# Fitting an antibody to a carboxylate-rich surface

A surface crowded with glutamate and aspartate is awkward to bind. Carboxylates are well solvated, so a binder that covers them must replace their water with hydrogen bonds or opposite charges. This site, on a cyclic nucleotide-binding domain-containing protein from Chloroflexota, also mixes tyrosines and an arginine among its acids. All structures and binding outcomes described here are computed, and none is an experimental measurement.

Target sequence: MSISIDLLKRVPLFANLEKDELAQIALICTEEKVSPNELVIEQNTTGTEMYIIADGSMDVFISGLNNSRSLVVLGRGQVIGEMALIDEGYRSASVRATNGEARLYRVESEDFYELCEKYNHIGYIVMRNLAVDVAFKLRHRNLAEL

Starting antibody Fv: VH: EVQLQESGPSLVKPSQTLSLTCSVTGDYIRLFRYSWIRKFPGNKLEYMGYIPGNGDTFYHPSLKSRISITRDTSKNQYYLQLNSVTTEDTATYYCARGLLKYWGQGTSVTVSS VL: DIVLTQSPATLSVTPGDSVSLSCRASQSIPTRLHWYQQKSHESPRLLIKYASKSLSGIPSRFSGSGSGTDFTLSINSVETEDFGMYFCQQFPNGPYTFGGGTKLEIK

This is the structural model for those sequences.
Amino acid sequence: MSISIDLLKRVPLFANLEKDELAQIALICTEEKVSPNELVIEQNTTGTEMYIIADGSMDVFISGLNNSRSLVVLGRGQVIGEMALIDEGYRSASVRATNGEARLYRVESEDFYELCEKYNHIGYIVMRNLAVDVAFKLRHRNLAEL
Amino acid sequence: EVQLQESGPSLVKPSQTLSLTCSVTGDYIRLFRYSWIRKFPGNKLEYMGYIPGNGDTFYHPSLKSRISITRDTSKNQYYLQLNSVTTEDTATYYCARGLLKYWGQGTSVTVSS
Amino acid sequence: DIVLTQSPATLSVTPGDSVSLSCRASQSIPTRLHWYQQKSHESPRLLIKYASKSLSGIPSRFSGSGSGTDFTLSINSVETEDFGMYFCQQFPNGPYTFGGGTKLEIK
Repeated sequence: MSISIDLLKRVPLFANLEKDELAQIALICTEEKVSPNELVIEQNTTGTEMYIIADGSMDVFISGLNNSRSLVVLGRGQVIGEMALIDEGYRSASVRATNGEARLYRVESEDFYELCEKYNHIGYIVMRNLAVDVAFKLRHRNLAEL
Repeated sequence: EVQLQESGPSLVKPSQTLSLTCSVTGDYIRLFRYSWIRKFPGNKLEYMGYIPGNGDTFYHPSLKSRISITRDTSKNQYYLQLNSVTTEDTATYYCARGLLKYWGQGTSVTVSS
Repeated sequence: DIVLTQSPATLSVTPGDSVSLSCRASQSIPTRLHWYQQKSHESPRLLIKYASKSLSGIPSRFSGSGSGTDFTLSINSVETEDFGMYFCQQFPNGPYTFGGGTKLEIK
């Protein structure tokens, strides 16, 4: 089943896209059901996909030699692995479903790039939204270190 | 239109280095992941590794000690080097883009004395 | 490594038959399984990604299903151009692996 347009409207990455543009994004989204505690993204691997959370909660965490630490728990309308739309660098954290099932929609970076070649406005808006988010996180990371 | 074409020797002696080139047209190779895959006699496929847009290569663990994937963006080409080959490396070698949607035509390489 | 086991190794059919090809993963890979066709003297062609998503331009007689460890590629009413090798492939974390292939041949 296709992802709902109402869910896509909740995703900040897709802010300011028109309804028919969101419909194009929906065509490249693939549903994936995730069991409790199932690992979806593994730290220190590379990946080409991002996910949109439709239902349930996802724990973003890092593991060291002798411990692991949760960084944030994400829910409906939030995204994981979105840096794959920029490059295929190493995943800086792991992501797993929490105690319950989760329902995600996967977006492959290659499908997104091909979509943006066909619809340049989608590419511009999404990449602008991503740049704003990255800039915000960079500035707030610096402030937190003071 | 994206097109990939492999080139290189068809015969390599054991213990030498196999060097192959993938020439890409219709695309700028810094934007996408490019892979090497080989098909052995008997129709067995092996994914050898890739070079992504950011240049941080990934290699199959069984090949890690002898494989190198590099690129020259000014020529829009990427390369496979496989050191210390044996007759077990006889295969058809393919280059491919992305999630293996675009493939080259393949080049047969025989390793024998 | 995740091992993909394809069965049958060979499937002999008459054009017009409907067939199913099986791929079993050694561990759960949700829907992260992809299907390729390779005809004689041609490069592989991606048919189905993520278990069930057909690529643009792939005939509608091809469909994929399954999740977890058991996956199926179905060909409804085989045509003469469909004969060749069929491979499954996965790419979760770690090395990407292919199945051993199923040869679809004319009876």

Numbering is sequential along each chain. Binder residues are marked VH or VL, and unmarked residues belong to the target. Each variant is built on, and compared with, the incumbent, the best design so far.

At the start, VH Arg33 pairs with Glu88 in a target loop, while VH Arg97, VH Lys101 and VL Lys49 meet the helical acids Glu110, Asp111 and Glu114. VL also covers strands bearing Glu32, Arg106 and Glu108.

## The Glu88 loop and the Glu110 helix

VH R33G/N54D is predicted to bind far worse, and the variant cannot be placed reliably on the target. Glycine removes the side chain that forms the Glu88 salt bridge, while aspartate brings negative charge to a position beside Asp87 and Glu88. Either could plausibly do the damage.

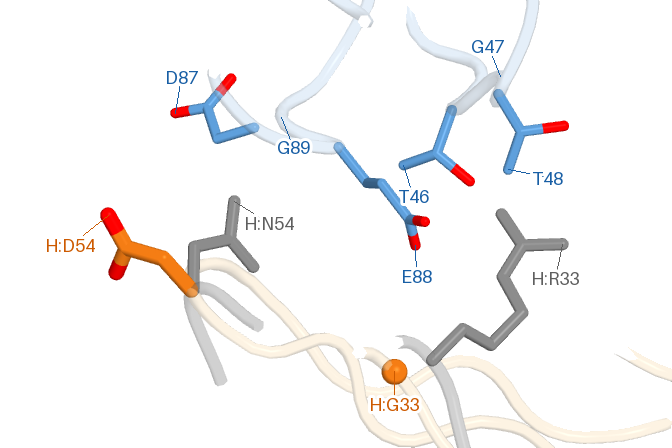
VH R33G/N54D is overlaid on the earlier pose near target Asp87 and Glu88, with old side chains gray, new ones orange and target residues blue. The close-ups each come from a single predicted structure, whose polar contacts are dashed; the text goes by what most predictions agree on, which may be fewer bonds.

With VH L99W, predicted binding is reduced. The original CDR-H3 leucine rests against Glu108 and hydrogen-bonds to Glu110 through its backbone. The variant yields no dependable pose, so we can only infer that an indole is too bulky here.

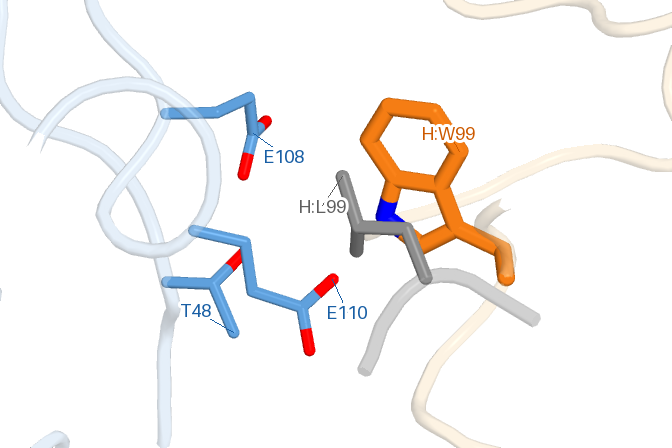
VH L99W is shown with target Thr48, Glu108 and Glu110.

VH F32L/R97M with VL Y50S leaves predicted binding essentially unchanged, and the starting design remains the incumbent. VH Leu32 keeps the phenylalanine's contacts with Glu110 and Tyr113, but VH Met97 forfeits salt bridges to Glu110 and Glu114. VL Ser50 exchanges the tyrosine's packing and its Glu108 hydrogen bond for a bond to Arg106. Gains and losses may be cancelling.

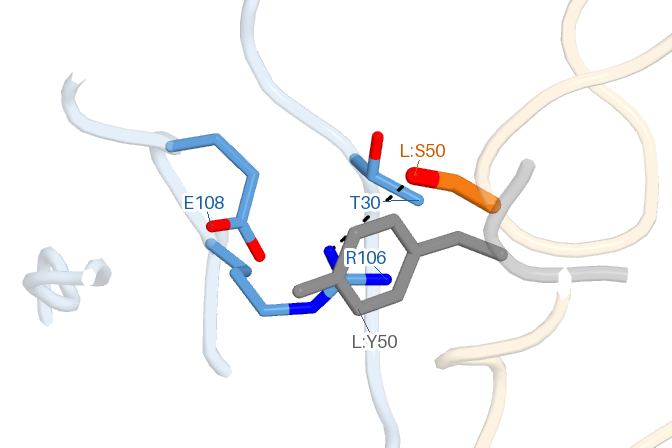
VL Y50S appears beside target Thr30, Arg106 and Glu108.

VH F32L alone is computed to be favorable and becomes the incumbent. This CDR-H1 leucine reaches Glu88 and Ser109 as well as Glu110 and Tyr113, and VH Asp27 and VH Leu31 now engage Tyr113 too. The smaller side chain seems to let the loop settle against the helix. By inference, the previous variant's other substitutions together masked this benefit.

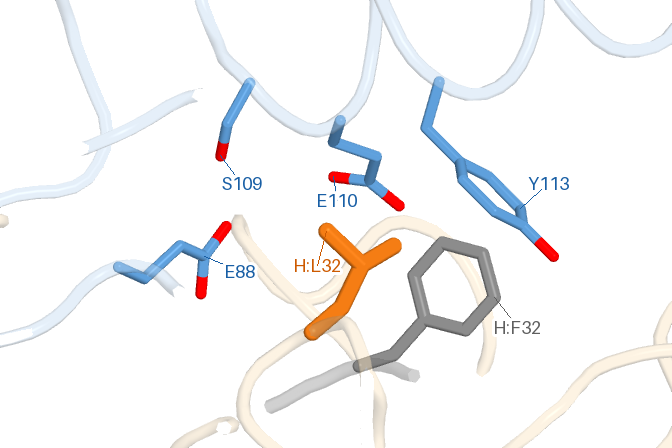
VH F32L is drawn among target Glu88, Ser109, Glu110 and Tyr113.

## CDR-H2 and the strands facing VL

VH P52N with VL K53Q is predicted to bind better, and both are kept. VL Gln53 retains the lysine's hydrogen bond to Thr30 and adds one to Arg106, which should welcome a neutral amide more than another cation. VH Asn52, like the proline, only grazes the target loop, although VH Asn54 gains a bond to Asp87 as VH Gly53 loses one. The credit cannot be divided.

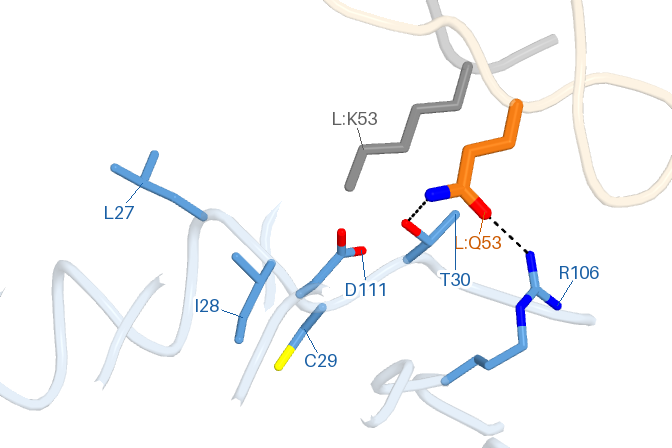
VL K53Q is shown near target Leu27, Thr30 and Arg106.

For VH D56I/G98Q, predicted binding is improved, and the pair is carried forward. The CDR-H2 aspartate merely brushed Tyr90, whereas isoleucine lies against Thr46, Gly89 and Tyr90. In CDR-H3, glutamine occupies space that glycine left open, contacting Thr48 and Glu110 and hydrogen-bonding to Ser109. The added coverage apparently outweighs the hydrogen bonds that VH Arg33 loses.

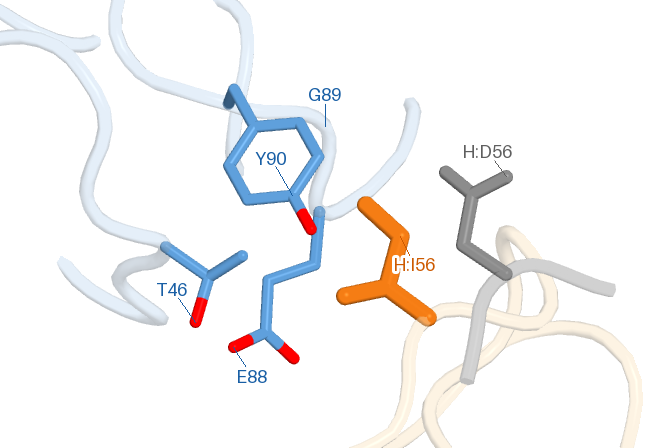
VH D56I is seen with target Thr46, Gly89 and Tyr90.

VH N54S with VL T31D is computed to be roughly neutral and is not adopted. Serine keeps a hydrogen bond to Asp87 and adds bonds to the backbone of Asp87 and Gly89. VL Asp31 turns a marginal contact with Arg106 into a salt bridge, but VL Arg32 now lies close to that same positive charge. Attractive new contacts need not add up to a gain.

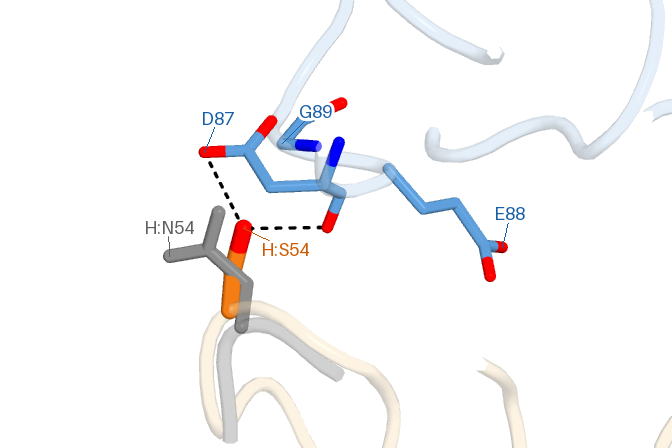
VH N54S appears alongside target Asp87, Glu88 and Gly89.

## CDR-H1, CDR-L1 and neighboring loops

VH L31I with VL R32D is computed to be unfavorable and is set aside. Isoleucine preserves the leucine's packing against Tyr113. VL Asp32, however, loses the arginine's salt bridge to Glu32 and hydrogen bond to Tyr51 without finding another partner. Charge reversal beside a target acid is the likelier cause.

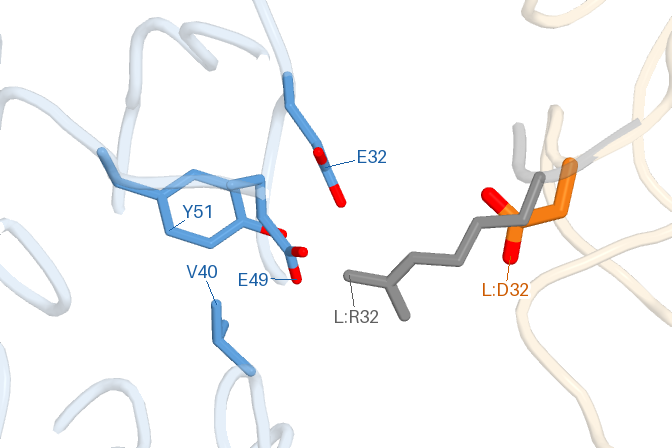
VL R32D is shown with target Glu32, Glu49 and Tyr51.

Predicted binding is about the same with VH L31R/N52T, so the incumbent stands. Arginine still lies against Tyr113, as leucine and isoleucine do, suggesting a tolerant position. Threonine maintains contact with Glu88 but lacks the hydrogen bond that VH Asn52 by now makes to its backbone.

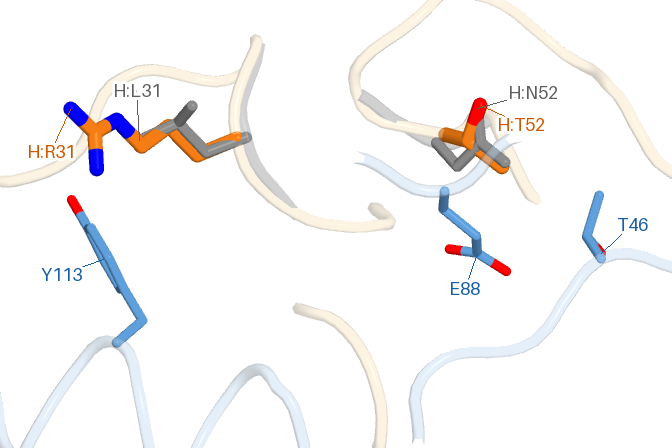
VH L31R/N52T is drawn with target Thr46, Glu88 and Tyr113.

VH Y34W with VL T31D is predicted to bind better and takes over as incumbent. VL Asp31 again pairs with Arg106. Neither aromatic residue at VH 34 makes lasting contact with the target, but adjacent VH Arg33 gains a hydrogen bond to Thr46 and packing against Thr48 and Glu88. Tryptophan may help position that arginine, although no variant tests it alone.

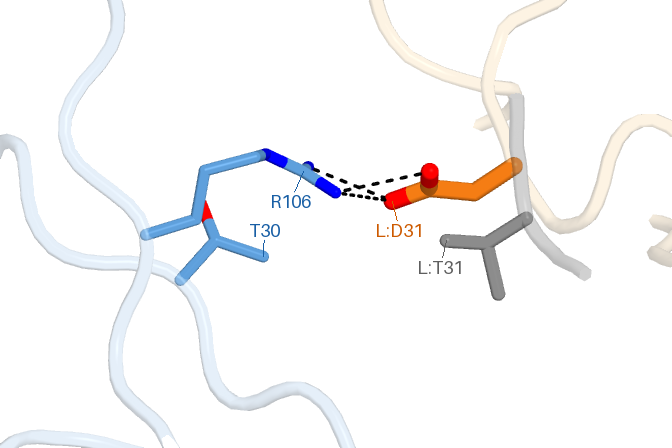
VL T31D is seen near target Thr30 and Arg106.

With VH N54S/L99S and VL P30N, predicted binding is improved, and all three are retained. VH Ser54 trades the asparagine's packing for additional hydrogen bonds to the backbone of Asp87 and Gly89. VH Ser99 gives up contact with Glu108 but adds a side-chain bond to Glu110. VL Asn30 bonds to Glu32, where proline had no stable partner. Small hydrogen-bond donors plausibly suit these oxygen-rich surroundings, though VH N54S also appeared in a neutral pair.

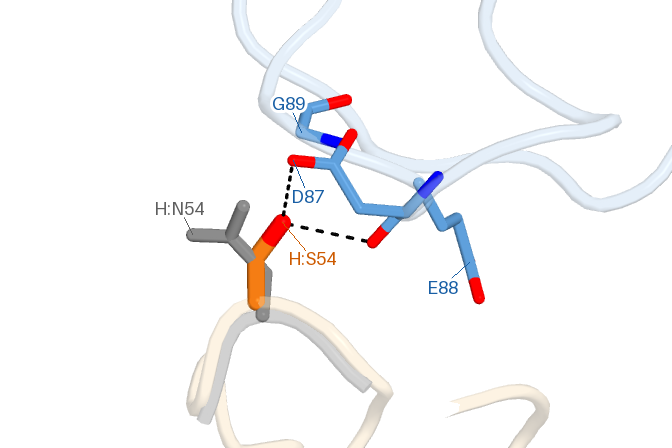
VH N54S is drawn next to target Asp87, Glu88 and Gly89.

## CDR-H2 along Asp87 to Tyr90

VH N52T with VL F91S is predicted to bind worse and is dropped. Threonine again loses the bond to the Glu88 backbone, and this time VH Ser54 also loses bonds to Asp87. In CDR-L3, serine removes only a glancing contact with Glu49. Since VH N52T was tolerated in an earlier pair, the cost may reflect its changed neighbors or a structural role for the phenylalanine.

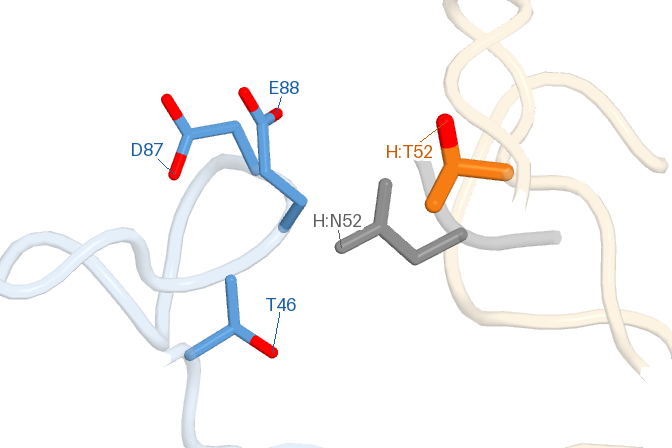
VH N52T is shown beside target Thr46, Asp87 and Glu88.

For VH G53S with VL D31K, predicted binding is reduced, leaving the incumbent in place. Serine bonds to the Glu88 backbone where glycine only skimmed Asp87, but VH Ser54 loses its hold on the Asp87 backbone. VL Lys31 abandons the Arg106 salt bridge, as expected for like charges. Both disruptions may contribute.

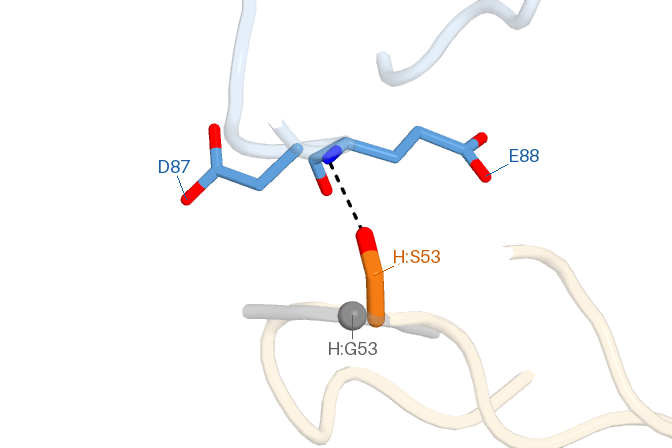
VH G53S appears with target Asp87 and Glu88.

VH N52G/I56K is computed to be unfavorable and is not kept. Glycine loses the asparagine's hydrogen bond and packing at Glu88, and lysine fails to reproduce the isoleucine's fit against Thr46, Gly89 and Tyr90. New backbone bonds from CDR-H2 to Glu88 apparently do not compensate. Even on this acidic surface, the added cation finds no salt bridge.

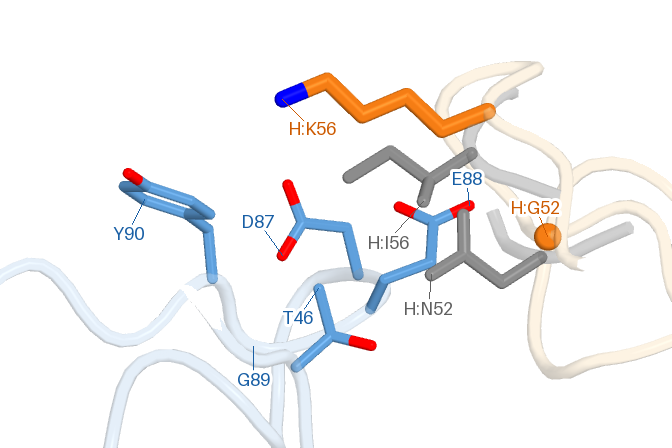
VH N52G/I56K is seen among target Thr46, Glu88, Gly89 and Tyr90.

## Across the helix, loops and strands

VH D27R/L32Q/N52I is predicted to bind far worse and is discarded. VH Arg27 finds a salt bridge to Glu117 but leaves Tyr113, and VH Gln32 loses the leucine's packing against the helix. VH Ile52 touches Gly89 instead of bonding to the Glu88 backbone. VH Leu31 also loses Tyr113, and VH Arg33 its Glu88 salt bridge, suggesting that both patches are disturbed together.

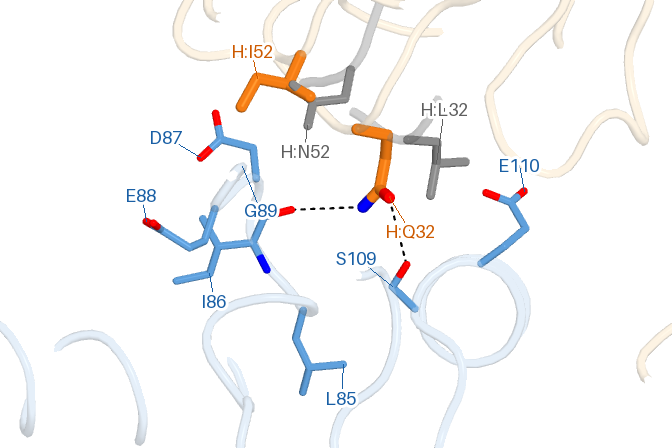
VH L32Q/N52I is drawn with target Glu88, Gly89, Ser109 and Glu110.

With VH Q98I and VL N30Y, predicted binding is sharply reduced, and neither is retained. Isoleucine keeps the contacts with Thr48 and Glu110 but cannot make the glutamine's hydrogen bonds to Glu108 and Ser109. VL Tyr30 bonds to Glu38 in place of Glu32, while VL Arg32 loses a salt bridge to Glu49. Covering polar groups without satisfying them may explain part of the loss.

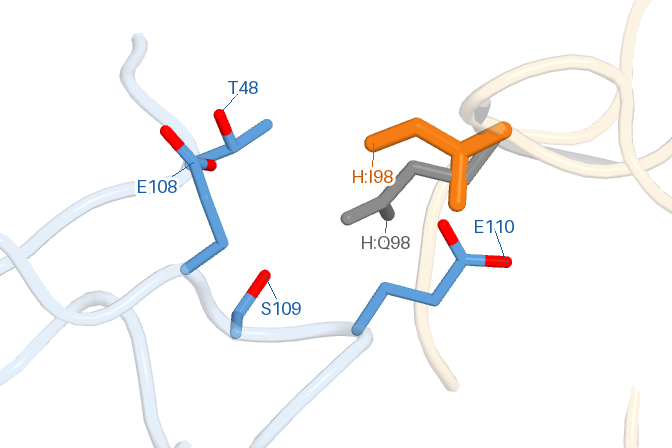
VH Q98I is shown among target Thr48, Glu108, Ser109 and Glu110.

VH R33Q/R97K with VL R32S is computed to be strongly unfavorable, so the incumbent stays. Before substitution, VH Arg33 pairs with Glu88, VH Arg97 with Glu110 and Glu114, and VL Arg32 with Glu32 and Glu49. Of the replacements, only lysine preserves the charge. Lost electrostatic pairing is a reasonable explanation, but the variant's pose is too uncertain to inspect.

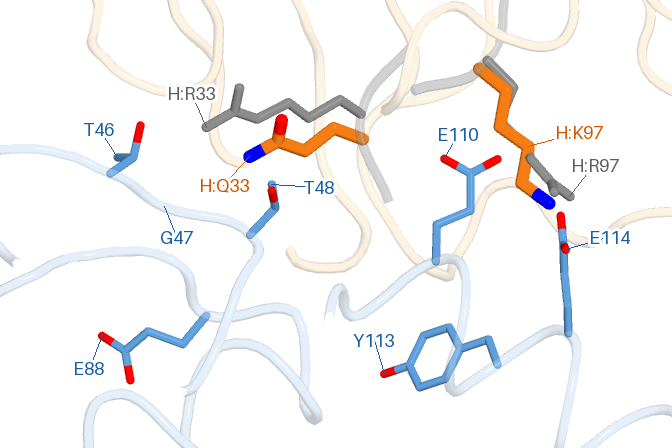
VH R33Q/R97K appears with target Thr46, Glu88, Glu110 and Glu114.

## The whole interface

The best design overall carries VH F32L/Y34W/P52N/N54S/D56I/G98Q/L99S and VL P30N/T31D/K53Q. It is predicted to bind far better than the starting Fv, with a confidently modelled interface.

Final sequences: VH: EVQLQESGPSLVKPSQTLSLTCSVTGDYIRLLRWSWIRKFPGNKLEYMGYINGSGITFYHPSLKSRISITRDTSKNQYYLQLNSVTTEDTATYYCARQSLKYWGQGTSVTVSS VL: DIVLTQSPATLSVTPGDSVSLSCRASQSINDRLHWYQQKSHESPRLLIKYASQSLSGIPSRFSGSGSGTDFTLSINSVETEDFGMYFCQQFPNGPYTFGGGTKLEIK

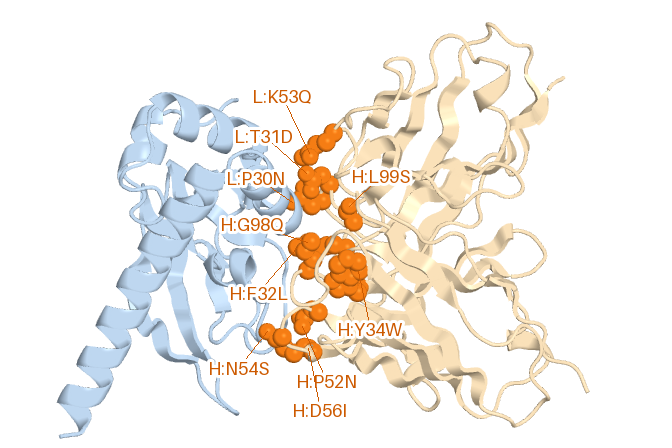
The final complex shows the target in pale blue, the binder in pale orange and side chains that differ from the start as orange spheres.

The predictions favor charges matched to particular partners: arginines at VH 33, VH 97 and VL 32 facing glutamates, and lysines at VH 101 and VL 49 facing the helical acids. Beside Arg106, the favored design instead has aspartate at VL 31 and neutral glutamine at VL 53.

Around those charges, they favor amides at VH 52, VH 98 and VL 30 and serines at VH 54 and VH 99, which bond to the target's polar side chains and backbone. Aliphatic packing comes from VH Leu32 against Tyr113 and VH Ile56 against Tyr90. Only VH F32L is shown to be favorable by itself, so the other gains, including the possible support from VH Trp34, belong to combinations.

The predictions argue against tryptophan at VH 99, and against combinations that remove VH Arg33 or VL Arg32, pull CDR-H1 away from Tyr113, put lysine at VH 56 or VL 31, or replace a hydrogen-bonded amide with a hydrocarbon side chain.